Q: What chemical problem does this site pose for a binder?

A: The target, UPF0235 protein VMP03_15980 from bacteria, presents a largely helical patch rich in alanine. Methyl groups offer little to grip, so a binder must fit closely against them, reach the few leucines, and find polar partners among scattered charges and backbone atoms. All structures and outcomes here are computed predictions, not laboratory measurements.

Q: The binder is a nanobody, numbered sequentially along its chain.

The target sequence is: MAGEGVWRVGGDLLLDVRLTPRADRDRIDGPSTLSDDATVLAVRVRAVPEDGKANAALTMLLAKALGLPKSRVTLETGATQRRKTLRIADADDAVEAAVRALLAR

The starting nanobody is: QVQLVESGGGSVQPGESLRLSCQASGRIFRFLTMAWYRQAPGKQRELVARISTGGSTTYGDSAWGRFTISRDNTRNTVYLQMTSLNVEDTAVYYCNGEFTFPGDPGLVVDYWGRGTQVTVSS

The two are predicted to dock like this:
């Protein structure tokens, strides 16, 4: 369900993320619990937020960690917000295991 | 969330055998390198046995020749068959699962069970 931070829609996974731009490094920090008890994956990137640069860095960082081509990880919602939903296309059981492991860090 | 639950611990006499089991919740088990560790009172935790996703095994010095690790992916379970037990094998035995990310092998996630007590005494 959406409150767990990751859920399946057909062959895809949706993943809730909280992005911090302008950080000192690119890093997947792990799960964070928001004030509404929703779990998100906290991620920081060096990239600035302007012109979609932070969003691009986010999707690239996730794709790299999961061993996927860049095109398999896209932004579903939240282009101008820190809380975003990513879509991971054609996510098989191995990809789902990897995403759920990120949320267990 | 992934949970690892150990069972099969207990009290036995020297020379006897025990079989420990550890069952994983969720669908992640077949993607984990599984291991057994143990910790006796006042000692450091030590590796007993490890089994990769492909079935390759590694044993710690204390287990060599006496213990066998195996896995059953259809039951999401890893086993430790212990034979010729002695007093020095008394410890809490912990199940461990390790996930290594395909695109970043330095990024590792460990799952731990709560442990099961094994006591060997005459």
């Amino acid at each position: 369900m959406a409150g767990e931070g990751v859920w399946r829609v057909g062959g895809d996974l949706l993943l809730d993320v909280r992005l911090t731009p302008r950080a000192d490094r690119d890093r997947i920090d792990g799960p964070s619990t928001l004030s509404d008890d929703a779990t998100v994956l906290a991620v920081r990137v060096r990239a600035v937020p302007e012109d979609g640069k932070a969003n691009a860095a986010l999707t690239m960082l996730l794709a790299k960690a999961l061993g996927l081509p860049k095109s398999r990880v896209t932004l579903e919602t939240g282009a101008t917000q820190r809380r975003k939903t990513l879509r991971i296309a054609d996510a098989d059981d191995a990809v789902e295991a990897a995403v759920r492991a990120l949320l267990a860090r | 969330q992934v949970q690892l639950v150990e069972s099969g611990g207990g009290s036995v006499q020297p020379g006897e055998s025990l079989r420990l089991s550890c069952q994983a919740s969720g669908r992640i088990f077949r993607f984990l390198t599984m291991a057994w560790y143990r910790q006796a009172p006042g000692k450091q935790r030590e590796l007993v046995a490890r089994i990769s996703t492909g079935g390759s095994t590694t044993y710690g010095d204390s287990a060599w020749g006496r213990f066998t690790i195996s896995r059953d992916n259809t039951r999401n379970t890893v086993y430790l068959q212990m034979t010729s037990l002695n007093v020095e094998d008394t410890a809490v035995y912990y199940c461990n699962g390790e996930f290594t990310f395909p695109g970043d092998p330095g990024l590792v996630v460990d799952y731990w069970g709560r442990g099961t007590q094994v006591t060997v005494s005459s």

How do they meet?

A: The nanobody's CDR1 loop, residues 27 to 31 at this interface, lies by target Asp93, Ala94 and Ala97, with Arg27 and Arg30 forming salt bridges to the aspartate. Its CDR3 loop, including residues 99 to 111, continues along that helix and reaches across to target Ala65 and Leu66. Every mutation is in the nanobody, and each design is compared with the working design, the best so far.

Q: What happens with Phe31Lys + Phe101Asn + Pro102Lys? Phe31 rests on target Asp93, Ala94 and Ala97, Phe101 on target Ala98, Ala101 and Leu102, and Pro102 on target Leu66.

A: The design scores far below the start, with no reliable binding pose. Putting three polar side chains against a mostly nonpolar surface probably costs too much packing, though their separate effects are unknown.

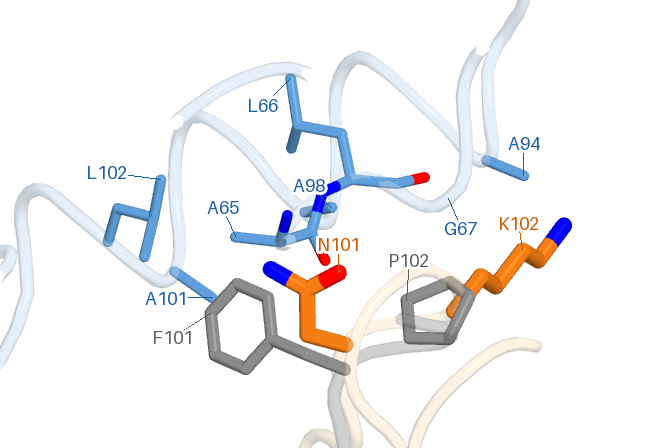
Phe101Asn and Pro102Lys, overlaid on the earlier pose near target Leu66, Ala98 and Leu102, with old side chains gray, new ones orange and target residues blue. Each close-up shows one of several predicted models, with close polar atoms joined by dashes; only those that persist from model to model count as bonds in the text.

Q: And Phe101Met alone, replacing the ring that covers target Ala98, Ala101 and Leu102?

A: It outperforms the start in silico and becomes the working design. Met101 keeps target Ala98 and Leu102 and trades Ala101 for Leu66, while binder Pro102 gains target Ala98 and Val109 gains target Ala104. A flexible, unbranched chain may settle between the two helices better than a rigid ring.

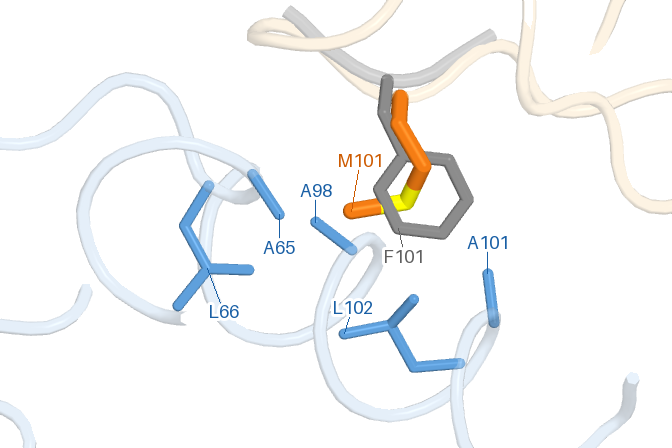
Phe101Met beside target Leu66, Ala98, Ala101 and Leu102.

Q: Phe99 lies over target Ala97, Ala98 and Ala101. How does Phe99Leu fare?

A: It underperforms by a wide margin in silico, and the nanobody cannot be placed with confidence. In this background, the smaller side chain may cover the alanines too thinly.

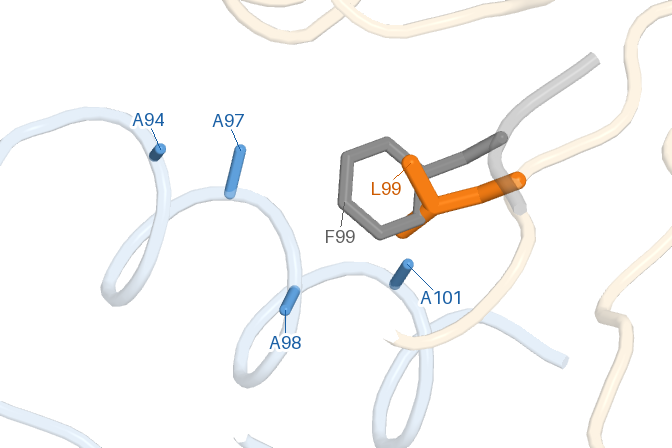
Phe99Leu with target Ala97, Ala98 and Ala101.

Q: What about Gly103Ile? The glycine makes a backbone-to-backbone hydrogen bond with target Ala65.

A: That scores far below the working design and leaves the pose uncertain. Glycine allows close approach and unusual backbone angles, so a branched side chain could disrupt the turn that presents this bond.

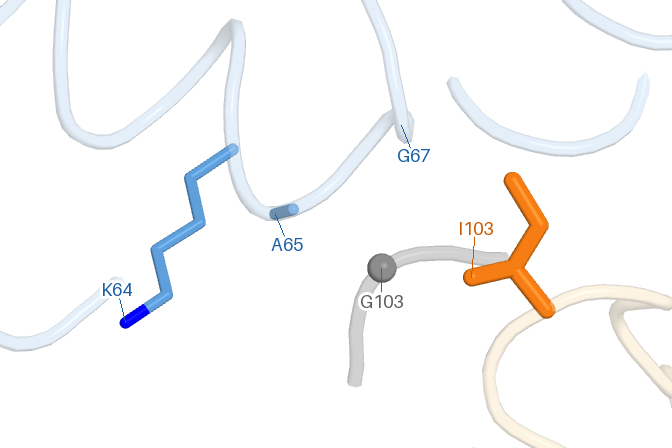
Gly103Ile, overlaid on the earlier pose by target Lys64, Ala65 and Gly67.

Q: Consider Ile28Met + Asp110His + Tyr111Trp. Binder Ile28 touches target Ala97, Asp110 has no lasting contact, and Tyr111 touches target Ala104.

A: This scores above the working design and replaces it. Met28 and Trp111 keep the old contacts and both add target Ala101, while binder Pro102 loses target Ala98. His110 still has no steady partner. Broader coverage of the helix is a plausible reason, but no single mutation can take the credit.

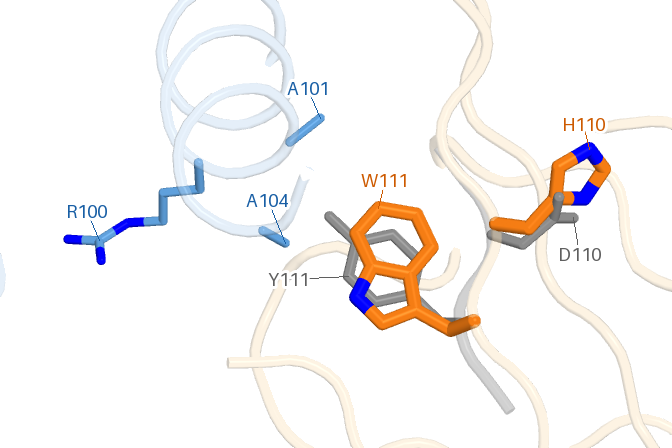
Tyr111Trp and Asp110His near target Arg100, Ala101 and Ala104.

Q: Met101 now meets target Ala65, Leu66, Ala98 and Leu102. What does Met101Val do?

A: The result falls far below the working design, without a dependable pose. Valine is nonpolar too, but it is short and branches beside the backbone, so it probably cannot reach as methionine does.

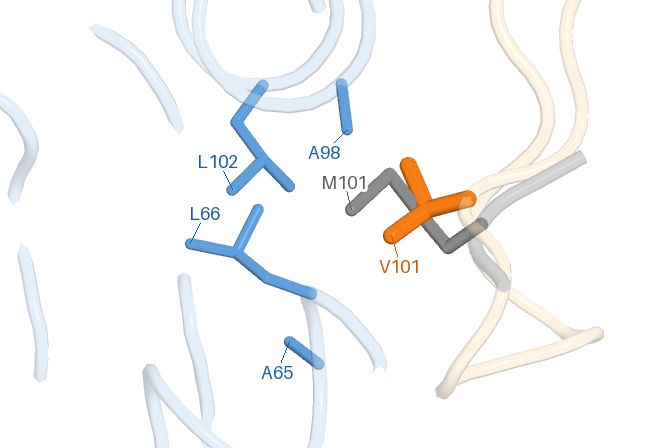
Met101Val among target Ala65, Leu66, Ala98 and Leu102.

Q: How about Pro102Val + Gly103Glu + Leu107Phe? Pro102 leans on target Leu66, Gly103 bonds to target Ala65, and Leu107 lies against target Leu102 and Arg105.

A: In silico it underperforms severely, and no clear pose emerges. Replacing both proline and glycine may reshape the loop tip, and the larger ring could add crowding.

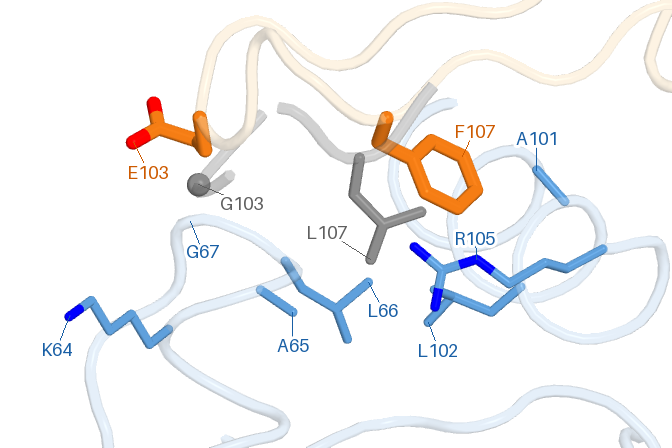
Gly103Glu and Leu107Phe near target Ala65, Leu102 and Arg105.

Q: What comes of Phe99Leu + Val109Thr? Phe99 covers target Ala97, Ala98 and Ala101, and Val109 contacts target Ala101 and Arg105.

A: The pair outperforms the working design in silico, and both mutations are carried forward. Leu99 keeps all three alanines. Thr109 packs against target Ala101, Ala104 and Arg105 and hydrogen-bonds to the backbone of Ala101. Threonine has valine's shape plus a hydroxyl, which suits a helix with few polar side chains.

Q: How does that square with Phe99Leu alone?

A: Its effect evidently depends on context. The new bond may compensate for the smaller side chain, but the background has also gained Met28, His110 and Trp111, so threonine's share is not isolated.

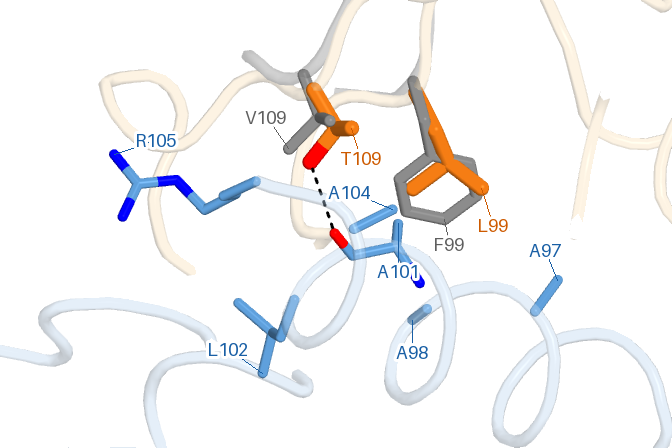
Val109Thr and Phe99Leu along target Ala97, Ala98, Ala101, Ala104 and Arg105.

Q: Take Met28Val + Met101Phe + Gly103Trp. Met28 touches target Ala97, Met101 touches target Ala98 and Leu102, and Gly103 bonds to target Ala65.

A: It scores far below the working design, with no trustworthy placement. It undoes the favorable methionine substitution at 101, shortens residue 28 and puts a large ring in the turn, any of which could contribute.

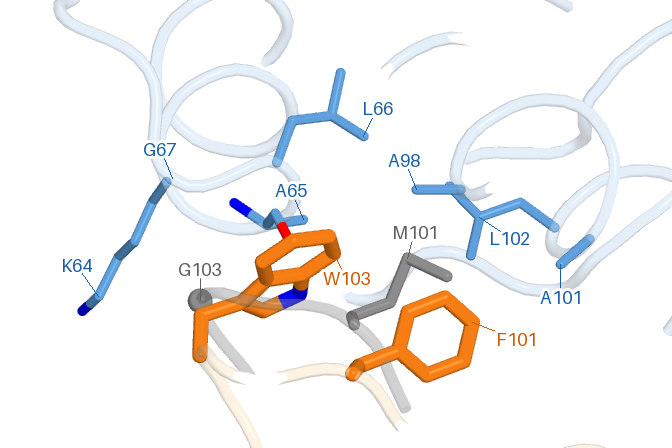
Gly103Trp and Met101Phe near target Ala65, Ala98 and Leu102.

Q: And Leu99Met + Gly103Ser + Leu107Phe? Leu99 sits on target Ala97, Ala98 and Ala101, Gly103 pairs with target Ala65, and Leu107 now meets target Ile28 and Arg105.

A: This underperforms heavily in silico, and its pose is unresolved. Even serine may be too much for the turn, although the other two mutations prevent a firm conclusion.

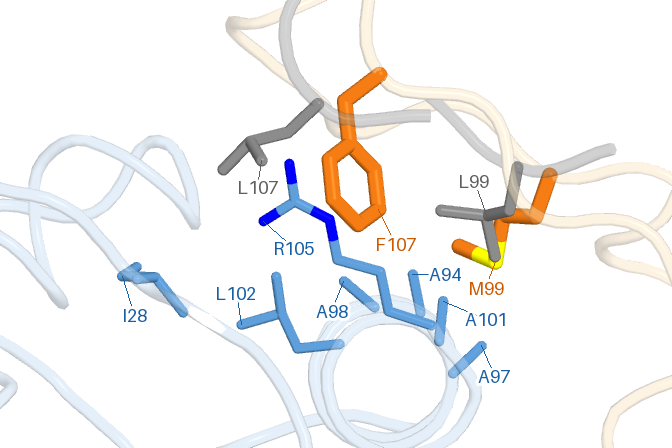
Leu99Met and Leu107Phe with target Ile28, Ala97, Ala98, Ala101 and Arg105.

Q: What of Met101Phe + Asp104Thr + His110Glu? Met101 contacts target Ala98 and Leu102, Asp104 only grazes target Ala65, and His110 has no steady partner.

A: The design scores well below the working one, by a large margin and without a credible pose. Phenylalanine at 101 is a suspect, but it supported a pose in the start, so contacts alone do not explain a loss this large.

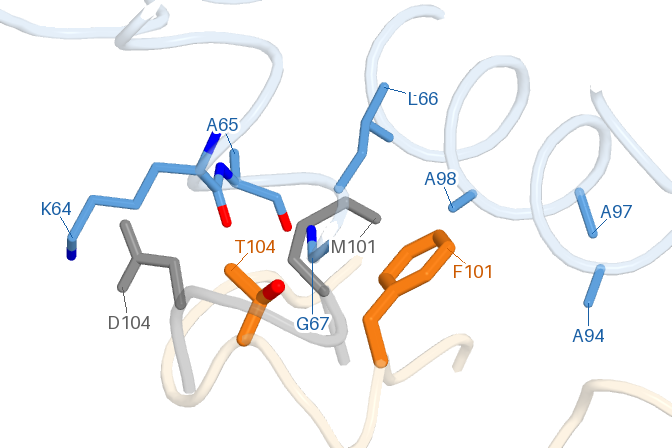
Met101Phe and Asp104Thr, overlaid on the earlier pose near target Ala65, Leu66 and Ala98.

Q: How does Pro102Asp + Gly103Asp do, at the residues touching target Leu66 and Ala65?

A: It scores far below the working design, and the prediction settles on no pose. Adjacent carboxylates are probably costly to strip of water beside a leucine and backbone carbonyls, and the turn may change shape too.

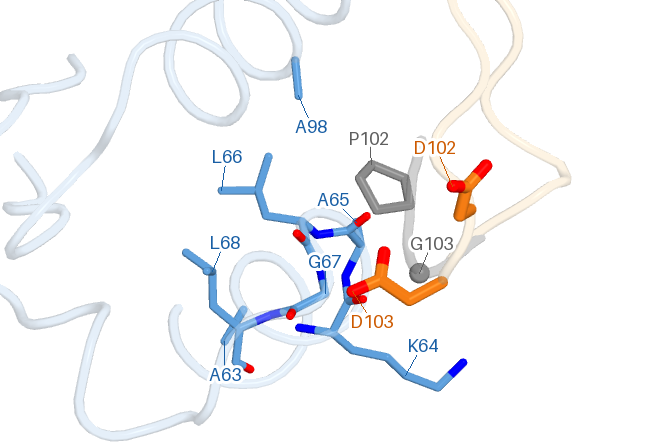
Pro102Asp and Gly103Asp, overlaid on the earlier pose by target Lys64, Ala65 and Leu66.

Q: Consider Leu99Arg + Leu107Val + Thr109Asp. Leu99 covers target Ala97, Ala98 and Ala101, Leu107 meets target Ile28 and Arg105, and Thr109 bonds to target Ala101.

A: It underperforms greatly in silico, with no convincing pose. Charges on the alanine face are likely unfavorable, and aspartate normally cannot donate threonine's hydrogen bond. Target Arg105 is nearby, but any attraction to it is apparently not enough.

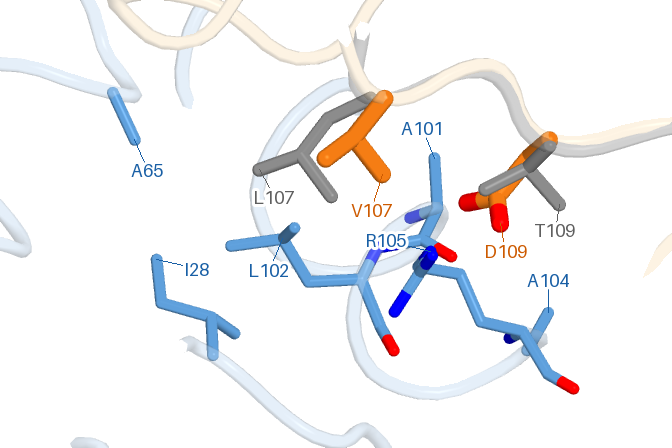
Thr109Asp and Leu107Val, overlaid on the earlier pose near target Ile28, Ala101 and Arg105.

Q: What about Phe31Trp + Pro102Ala + Val108Leu? Phe31 rests on target Asp93, Ala94 and Ala97, Pro102 on target Leu66, and Val108 just brushes target Arg105.

A: Far below the working design is where it scores, with the pose in doubt. All three remain nonpolar, so shape may be the issue, through a bulkier ring or a loop loosened without proline.

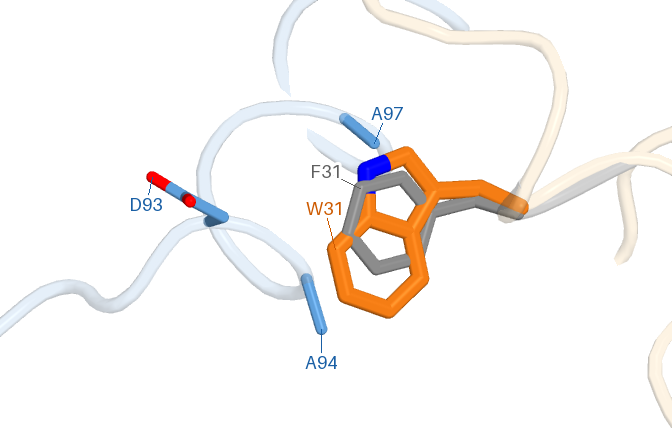
Phe31Trp, overlaid on the earlier pose by target Asp93, Ala94 and Ala97.

Q: And Met101Leu + Thr109Leu + Trp111Tyr? Met101 touches target Ala98 and Leu102, Thr109 bonds to target Ala101, and Trp111 spans target Ala101 and Ala104.

A: The combination underperforms sharply in silico and yields no reliable pose. It removes the hydroxyl at 109, shrinks the ring at 111 and adds a branch at 101, so several losses may accumulate.

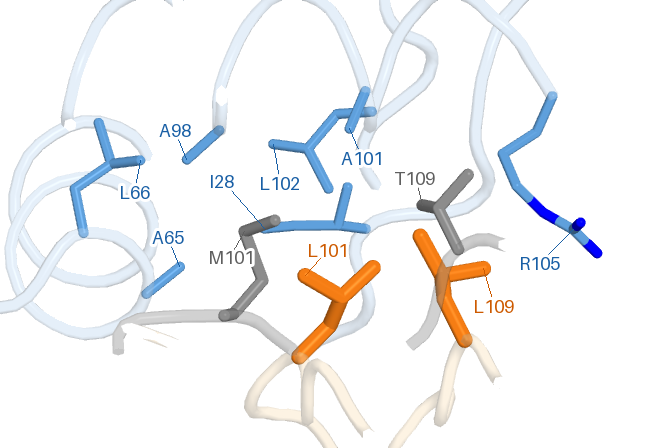
Thr109Leu and Met101Leu near target Ala98, Ala101, Leu102 and Arg105.

Q: What does Trp111Ile do alone, replacing the ring over target Ala101 and Ala104?

A: It scores below the working design. Ile111 keeps target Ala104 but loses Ala101. Binder Met28 picks up target Arg100 and Ala101, and Leu107 picks up target Leu102, yet these do not make up the difference. The broad ring seems to cover this shallow surface better.

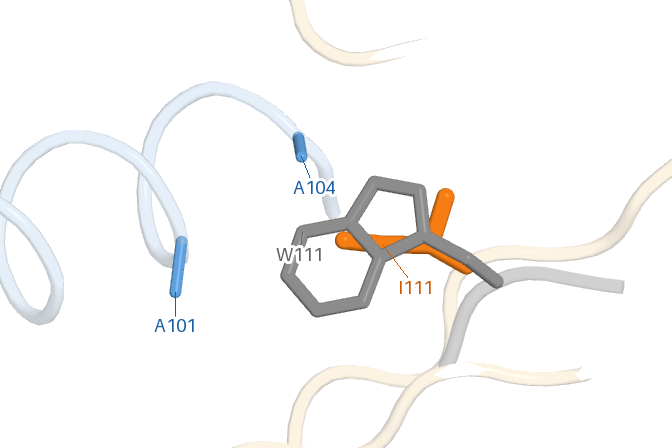
Trp111Ile beside target Ala101 and Ala104.

Q: How does Arg30Ser + Phe31Lys + Gly103Thr fare? Arg30 forms a salt bridge with target Asp93, Phe31 covers target Asp93, Ala94 and Ala97, and Gly103 bonds to target Ala65.

A: In silico it underperforms by a long way, with no settled pose. Lysine could in principle pair with the aspartate, but losing the arginine and the ring while altering the turn probably disturbs both loops.

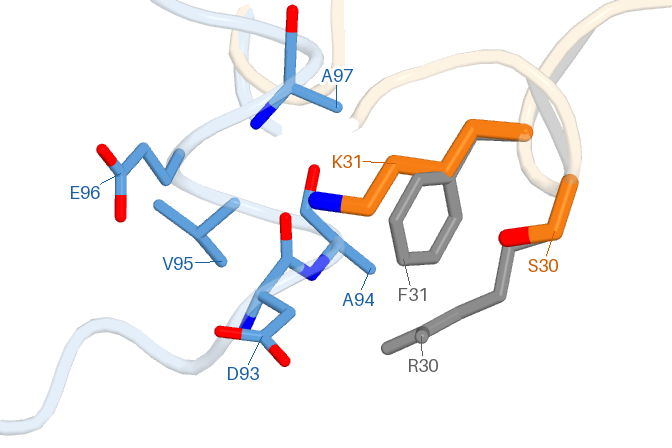
Phe31Lys and Arg30Ser, overlaid on the earlier pose near target Asp93, Ala94 and Ala97.

Q: And Pro102Glu + Gly103Asn, where the proline touches target Leu66 and the glycine bonds to target Ala65?

A: It scores far below the working design, and its placement is uncertain. Asparagine can often adopt glycine-like backbone angles, but here it comes with a charge in place of the proline, which may spoil both packing and loop shape.

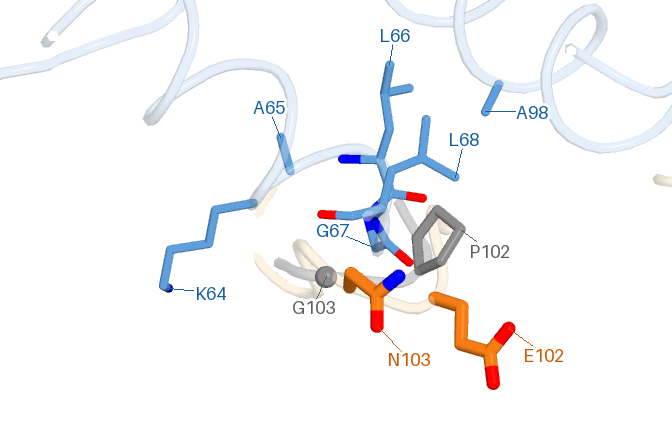
Gly103Asn and Pro102Glu, overlaid on the earlier pose by target Ala65, Leu66 and Gly67.

Q: Which design is best overall?

A: The one carrying Ile28Met + Phe99Leu + Phe101Met + Val109Thr + Asp110His + Tyr111Trp. It scores far above the start, with a confidently predicted interface.

Its sequence is: QVQLVESGGGSVQPGESLRLSCQASGRMFRFLTMAWYRQAPGKQRELVARISTGGSTTYGDSAWGRFTISRDNTRNTVYLQMTSLNVEDTAVYYCNGELTMPGDPGLVTHWWGRGTQVTVSS

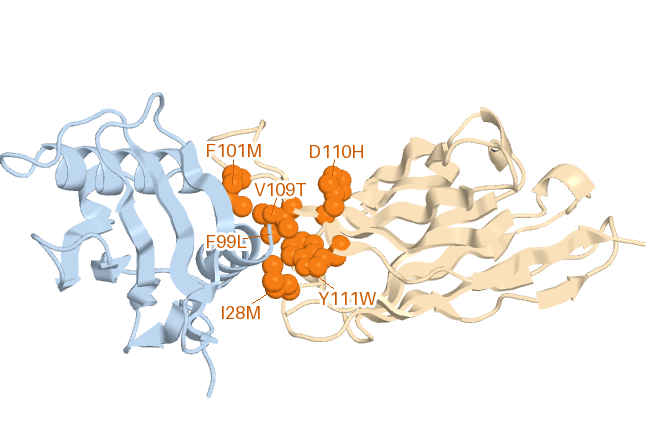
The whole final complex, with the target pale blue, the binder pale orange and side chains that differ from the start as orange spheres.

Q: What does this target want from a binder?

A: The predictions favor fitted nonpolar side chains along the alanine-rich helix, secured by a few polar contacts. Single mutations support flexible methionine at binder position 101, against target Ala98 and Leu102, broad tryptophan at 111, over target Ala101 and Ala104, and glycine at 103, bonded to target Ala65. Leucine at 99 is favored only in the later background with Thr109, whose hydroxyl can reach the helix backbone.

The best design also uses Arg30 to pair with target Asp93, and Met28, Phe31, Pro102 and Leu107 for packing, though none is tested alone. The predictions argue against short side chains at 101 and 111, against replacing the proline–glycine turn, and, from combined mutations only, against placing charges on the nonpolar face.